The starting design was a 124-residue nanobody modelled against a YhcH/YjgK/YiaL family protein from Bacillaceae, which it touched with all three CDR loops. Every structure and outcome here came from computation, not from measured binding.

Target: MIVNHISQYNSYKGINEKFDKAFEYIQNTNVDHLEPGSYELEGEELFLNVVEYETKNAEERVWESHKKYIDIQIILEGKEFIGYELFDRMTIKEDYNEENDIYFLEGNLQSRVLLQKGDFIICYPQDAHMAGMMVNGQEKVRKAVFKVKL

Starting nanobody: QVQLQESGGGLVQAGGSLRLSCTVSGRLLINNNLGWFRQAAGKGREFVAAMDWSSGKAYHTDSVKGRFTISKDSAKNTMYLQMNSLKPEDTAVYYCAHLVGGSLKLGNFEVLNWGQGTQVTVSS

The predicted pose of the binder on its target:
Amino acid sequence: MIVNHISQYNSYKGINEKFDKAFEYIQNTNVDHLEPGSYELEGEELFLNVVEYETKNAEERVWESHKKYIDIQIILEGKEFIGYELFDRMTIKEDYNEENDIYFLEGNLQSRVLLQKGDFIICYPQDAHMAGMMVNGQEKVRKAVFKVKL
Amino acid sequence: QVQLQESGGGLVQAGGSLRLSCTVSGRLLINNNLGWFRQAAGKGREFVAAMDWSSGKAYHTDSVKGRFTISKDSAKNTMYLQMNSLKPEDTAVYYCAHLVGGSLKLGNFEVLNWGQGTQVTVSS
């Protein structure tokens, strides 16, 4: 799991070529005009979902993890808390769905980070996460979610 | 990139049936889920049914379970909503939606794109 601001991405350059491509895309794009939708950068190997939603209480959110893809989540507008826990500390709530590349999990919310505009988190398969939690009440979040195939 | 076009709405008497269609254009990637929502006058949009596009597994909200059936024709790139035993409270604008993330079972998904909607009116 990696958490930082996009201005600090050069410290992580070279870890994965597709990470470098994703961050180059977001830095060369006017994020204020990046609308919700699905965008292919490299077919199924690298693509982007831009999502928009209202933040909610933790009780209304779900723990998830992925097996085939790495998540790069970048806040474009608004703010949220994202919970983190090691997958091995979680209980499986719904077994792996291969078509959607997703586990649904249960566990305690022990660790969370605040993500604001330009903050990112990279979640590997071992990084269970619960996104979309409200900070100071319900607000709209617009978020870029890059999917990087392993 | 994905575009959605609904059709099949109209006026029907209570107890009748309608079949809605949603034609999909563009490429559906991993997490290819499609669904139906409806909006009655003066209310918010509510979830009706969703389908995992690749497996065809379907989920329906409790109020329509047993009366409505979601299905697909992959050759025509079309999703359907068969609505039987219609009631006046089913009157709404019905929207096709492209869904990503979350669980269809748990209802924790996000909508990437909406169709234009089709009116269904059920008279007594």

Residues are numbered sequentially along each chain, not by an antibody scheme. In CDR1, R27 formed a salt bridge with target E40, L29 and I30 rested on target F47, and I30 also reached target Y69. N31 and CDR2's D52 met the target's acidic loop around E99 and N100. In CDR3, S103 touched target F104, N108 and E110 engaged target R61, and L112 lay against target G37 and V51.

The first round tried L106->D in CDR3, and its predicted effect on binding was neutral. The leucine had only grazed target V62 and E94. Aspartate put a negative charge near E94 without evident cost, so the starting design remained the current lead.

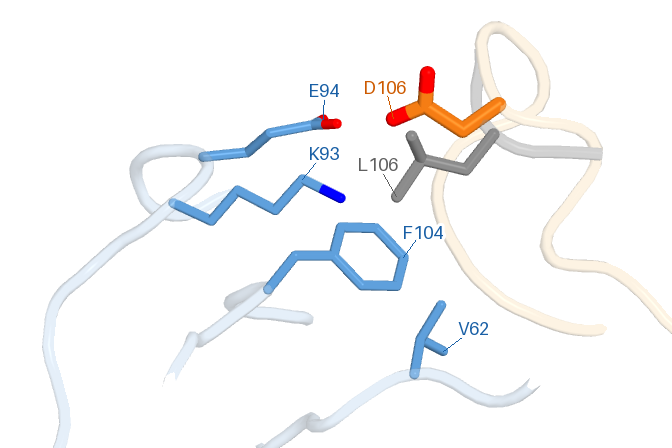
L106->D near target V62, E94 and F104, with the old side chain gray, the new one orange and target residues blue. Throughout, dashed lines are the polar contacts of just the one model drawn; a bond that most other predictions lack is treated as absent in the text.

I30->V with N33->G left the binder about equally potent in the model. The shorter valine kept target F47 but lost Y69, E99 and D101, while glycine gave up a faint touch on target N100. New CDR3 contacts, including a salt bridge from E110 to target K143, may have compensated.

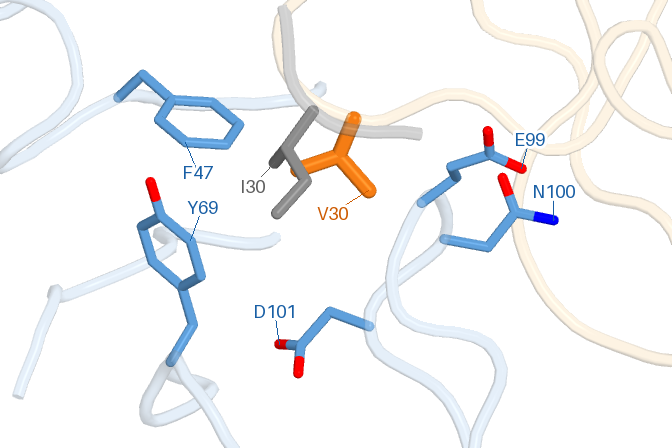
I30->V beside target F47, Y69 and D101.

With I30->R and L112->F installed, the nanobody was predicted to be a far inferior binder. It could not be placed reliably, so its contacts were unknown. Both mutations enlarged side chains already touching the target, and either could have been responsible.

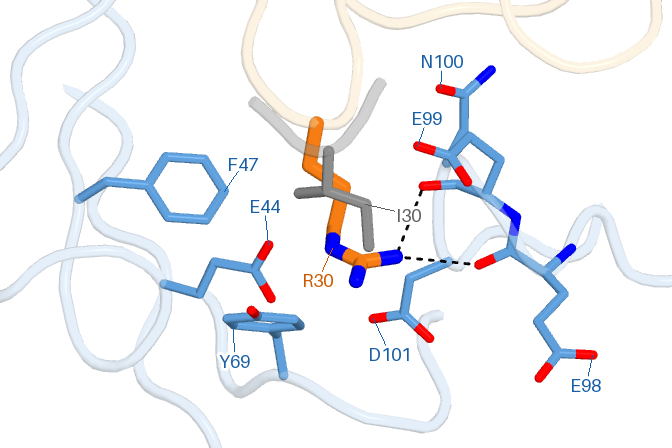
I30->R with target F47, Y69, E99 and D101.

Given N108->L, the variant was expected to roughly equal the current lead. Leucine kept the contact with target V62 but could not hydrogen-bond to target R61, suggesting that this bond mattered little.

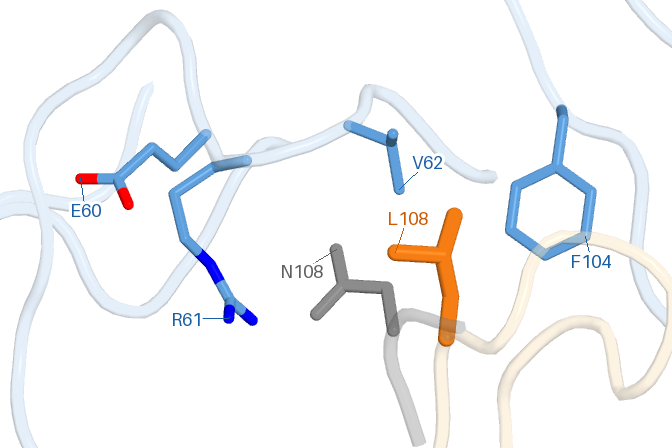
N108->L beside target R61 and V62.

Next came R27->S with L112->Q, which severely hurt predicted binding and left no trustworthy placement. Serine could not reproduce the salt bridge to target E40, and glutamine brought a polar group to the nonpolar patch at target G37 and V51. Their separate costs were unresolved.

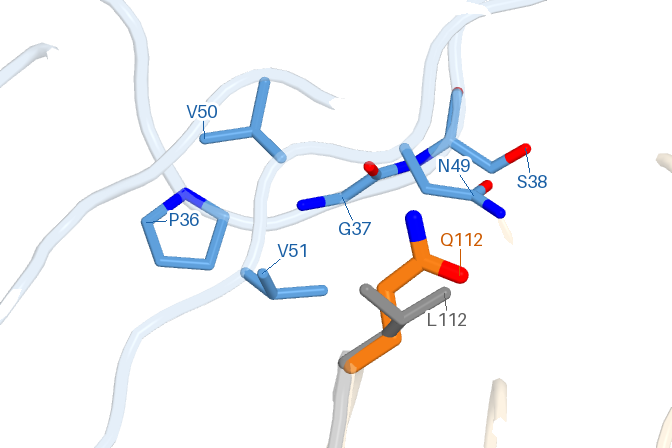
L112->Q near target G37 and V51, with the variant laid onto the earlier pose.

The computed effect of S103->N with N108->L was neutral. N103 stayed against target F104 and added a hydrogen bond to target E94, but binder residues 108 and 110 lost their polar links to target R61. The current lead was unchanged.

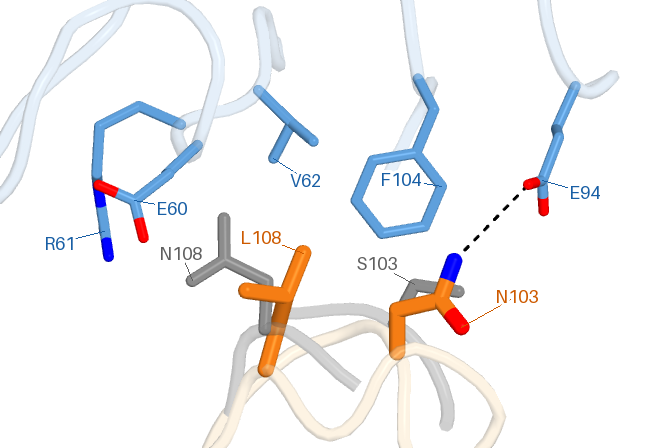
S103->N and N108->L near target R61, V62, E94 and F104.

N31->G made the binder more potent in the prediction and became the current lead. Asparagine had pressed against target N100, whereas glycine only brushed E99 and N100. Since the gain came with less contact, extra room or backbone freedom in CDR1 was a plausible cause.

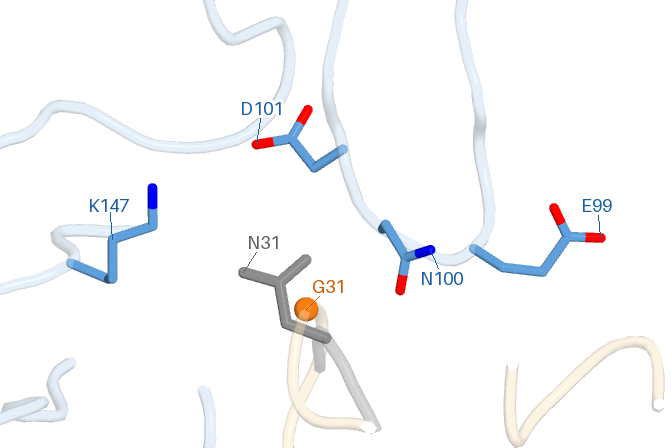
N31->G beside target E99, N100 and D101.

With G31->K and S55->R, the modelled binder proved inferior. K31 made a backbone hydrogen bond with target E99, and R55, replacing a serine that scarcely met the target, formed a salt bridge with target E94. However, binder I30 lost target E99 and D101, which may have outweighed those additions.

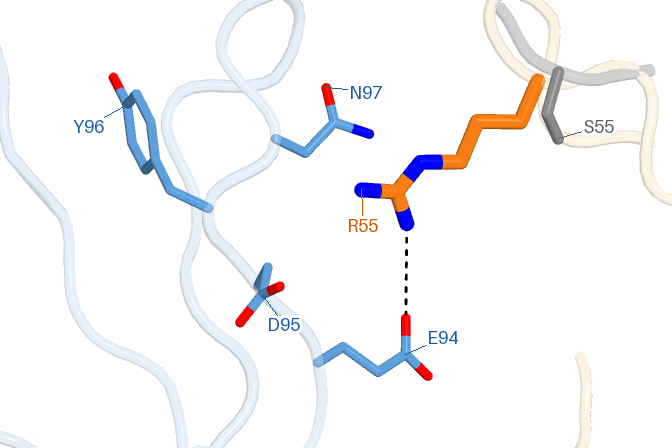
S55->R near target E94 and N97, with the old binder laid onto the new pose.

Given K105->E, the variant was expected to fall short of the current lead. Lysine had lightly touched target E94, and glutamate made no steady contact. Reversing the charge near an acidic surface may have been unfavorable, and binder I30 again slipped off target E99 and D101.

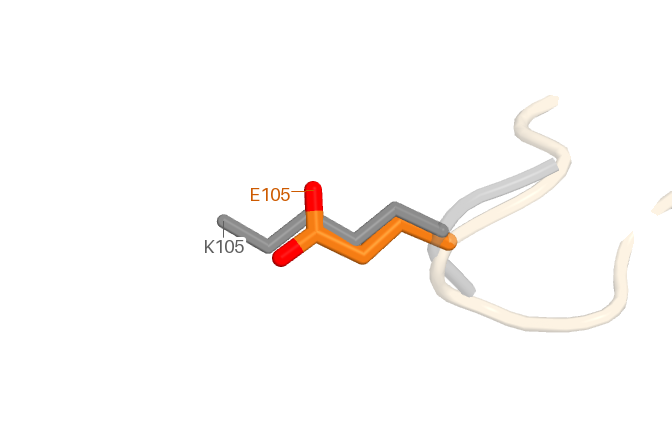
K105->E, with the old binder laid onto the new pose and no target residue close enough to draw.

The next round paired L106->V with L112->Y, which hurt predicted binding badly. No dependable complex emerged. L106 had been peripheral, while L112 had sat against target G37, N49 and V51, so crowding by tyrosine was the likelier, though unproven, explanation.

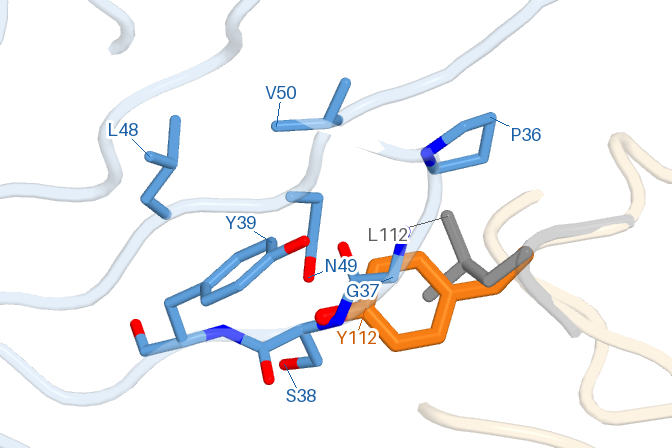
L112->Y near target G37, S38 and N49, with the variant laid onto the earlier pose.

The predicted effect of N33->Q with D52->Y was positive, and both entered the current lead. Q33 kept the hydrogen bond to target N100 and, being longer, also reached the backbone of target E99. Y52 replaced a loosely engaged acid with a ring that lay against target E99 and hydrogen-bonded to N97, plausibly a better match for an acidic loop. Binder G31 and S55 also gained hydrogen bonds to E99.

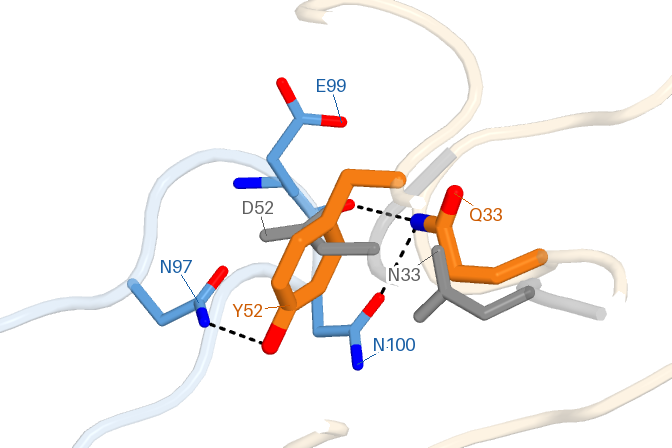
N33->Q and D52->Y against target N97, E99 and N100.

E110->D left predicted potency about the same and was not kept. The shorter acid touched target V51 instead of Y53, apparently an even trade.

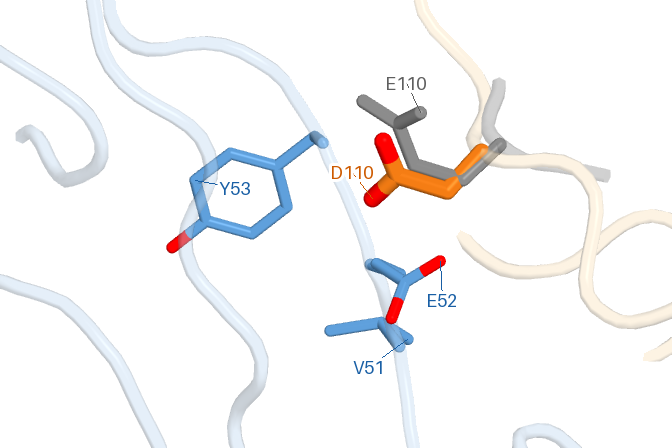
E110->D beside target V51 and Y53.

With G31->L and S55->A installed, the design was computed to be an inferior binder. Leucine reached target F47, Y69, N100 and D101, but the backbone hydrogen bond from position 31 to target E99 disappeared, as did those from position 55. Added nonpolar contact seemingly did not repay these losses.

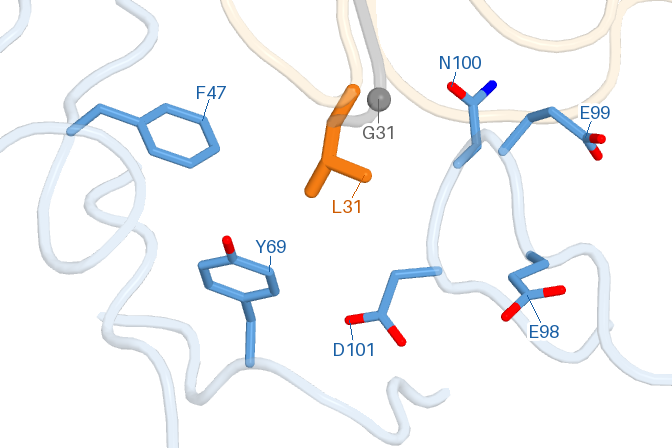
G31->L among target F47, Y69, N100 and D101.

Given L106->S and L112->F, the variant was expected to trail the current lead. L106 had by now settled against target E94 and F104, and serine lost both. F112 found room by target P36, G37, N49 and V51, but binder V100 and E110 lost contacts, hinting that CDR3 had been displaced.

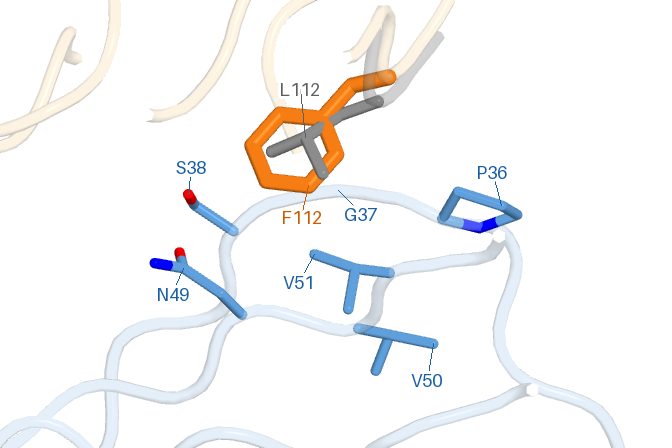
L112->F near target P36, G37, N49 and V51.

Then came I30->Y with L112->V, which helped predicted binding and became the current lead. Y30 retained isoleucine's contacts with target F47, Y69 and D101, touched E99, and hydrogen-bonded to the backbones of target E98 and D101. Its own backbone bonded to target E44. The smaller V112 kept target G37 and V51 while exchanging S38 for P36. Neither mutation was tested alone, so the credit was shared.

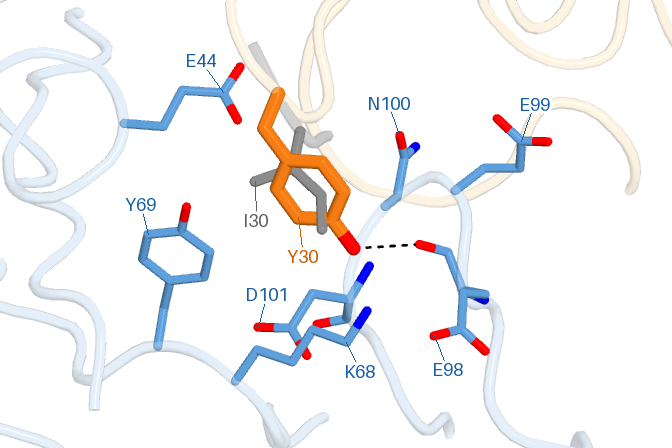
I30->Y among target E44, Y69, E98 and D101.

The predicted effect of Y52->K with N108->D was strongly negative. K52 still touched target E99 but bonded to N100 instead of N97, and binder Q33 lost its own bond to N100. D108 gained a salt bridge with target R61 but sat near the like charge of target E64. Complementary charges were evidently not enough.

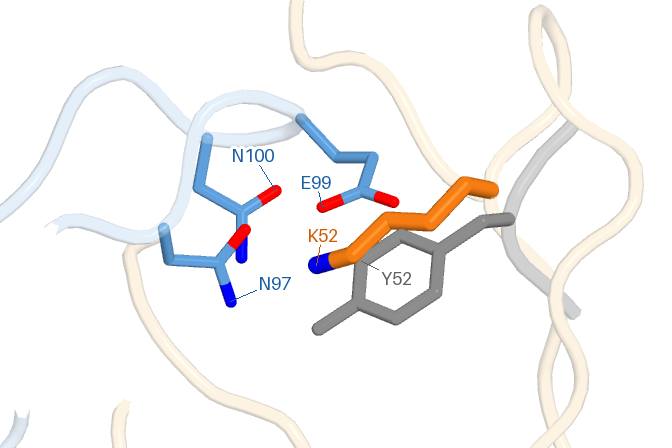
Y52->K beside target N97, E99 and N100.

Y30->W with Y52->P rendered the binder far less potent in the model. Tryptophan lacked tyrosine's hydroxyl and lost target F47 along with the bonds to the E98 and D101 backbones. Proline lost the bond to target N97. The backbone bonds from binder G101 and G102 to target N100 also vanished.

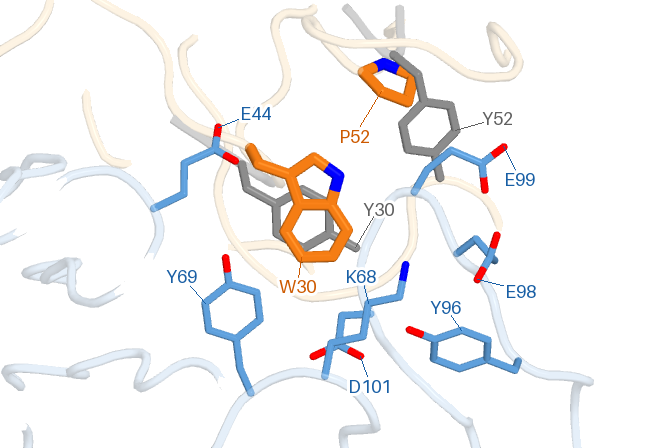
Y30->W and Y52->P near target E44, Y69, E99 and D101.

With G31->K and L106->S, the nanobody was predicted to be a much poorer binder. K31 bonded to the backbones of target E98 and E99, which glycine had hardly engaged, but binder Y30 lost its bonds to target E44 and E98, suggesting competition between neighbors. S106 retained only a faint touch on target E94 and F104.

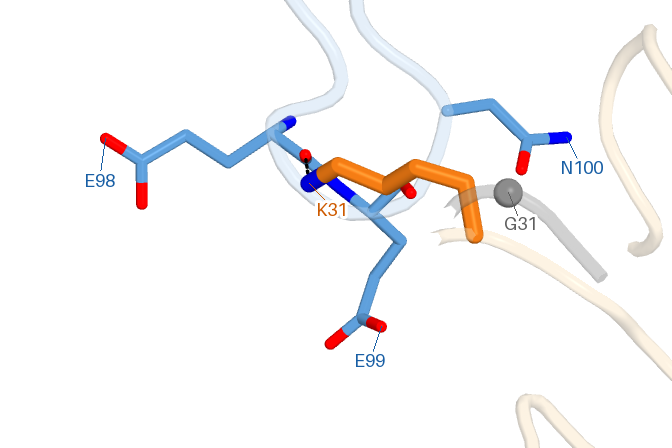
G31->K beside target E98, E99 and N100.

The best design overall carried I30->Y, N31->G, N33->Q, D52->Y and L112->V. It had a confidently modelled interface and was predicted to bind far better than the start.

Final nanobody: QVQLQESGGGLVQAGGSLRLSCTVSGRLLYGNQLGWFRQAAGKGREFVAAMYWSSGKAYHTDSVKGRFTISKDSAKNTMYLQMNSLKPEDTAVYYCAHLVGGSLKLGNFEVVNWGQGTQVTVSS

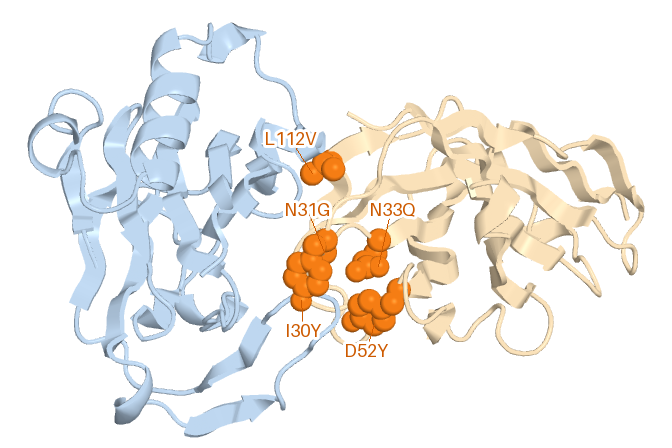
The final complex, with the target pale blue, the binder pale orange and the side chains that differ from the start as orange spheres.

The predictions favored a binder that gripped the target's N97 to D101 loop with neutral, hydrogen-bonding groups. That meant tyrosine at binder position 30, bridging target F47 and Y69 to the loop backbone, tyrosine at 52 for target N97 and E99, glutamine at 33 for N100 and serine at 55 for E99. Glycine was preferred at 31, the only gain traced to a single mutation. Around this core, the favored design kept R27 paired with target E40, L29 on target F47, the G101 and G102 backbones bonded to target N100, and L106 against target F104. A compact nonpolar residue at 112 suited target G37 and V51.

Leucine at binder position 108 and aspartate at 110 were tolerated, but an acid at 105 was disfavored. Variants with large side chains at 31, aromatic or polar ones at 112, or basic ones at 30, 52 or 55 all fared worse, although each carried a second mutation. Despite the target's acidity, the predictions favored close fit and hydrogen bonding over added positive charge.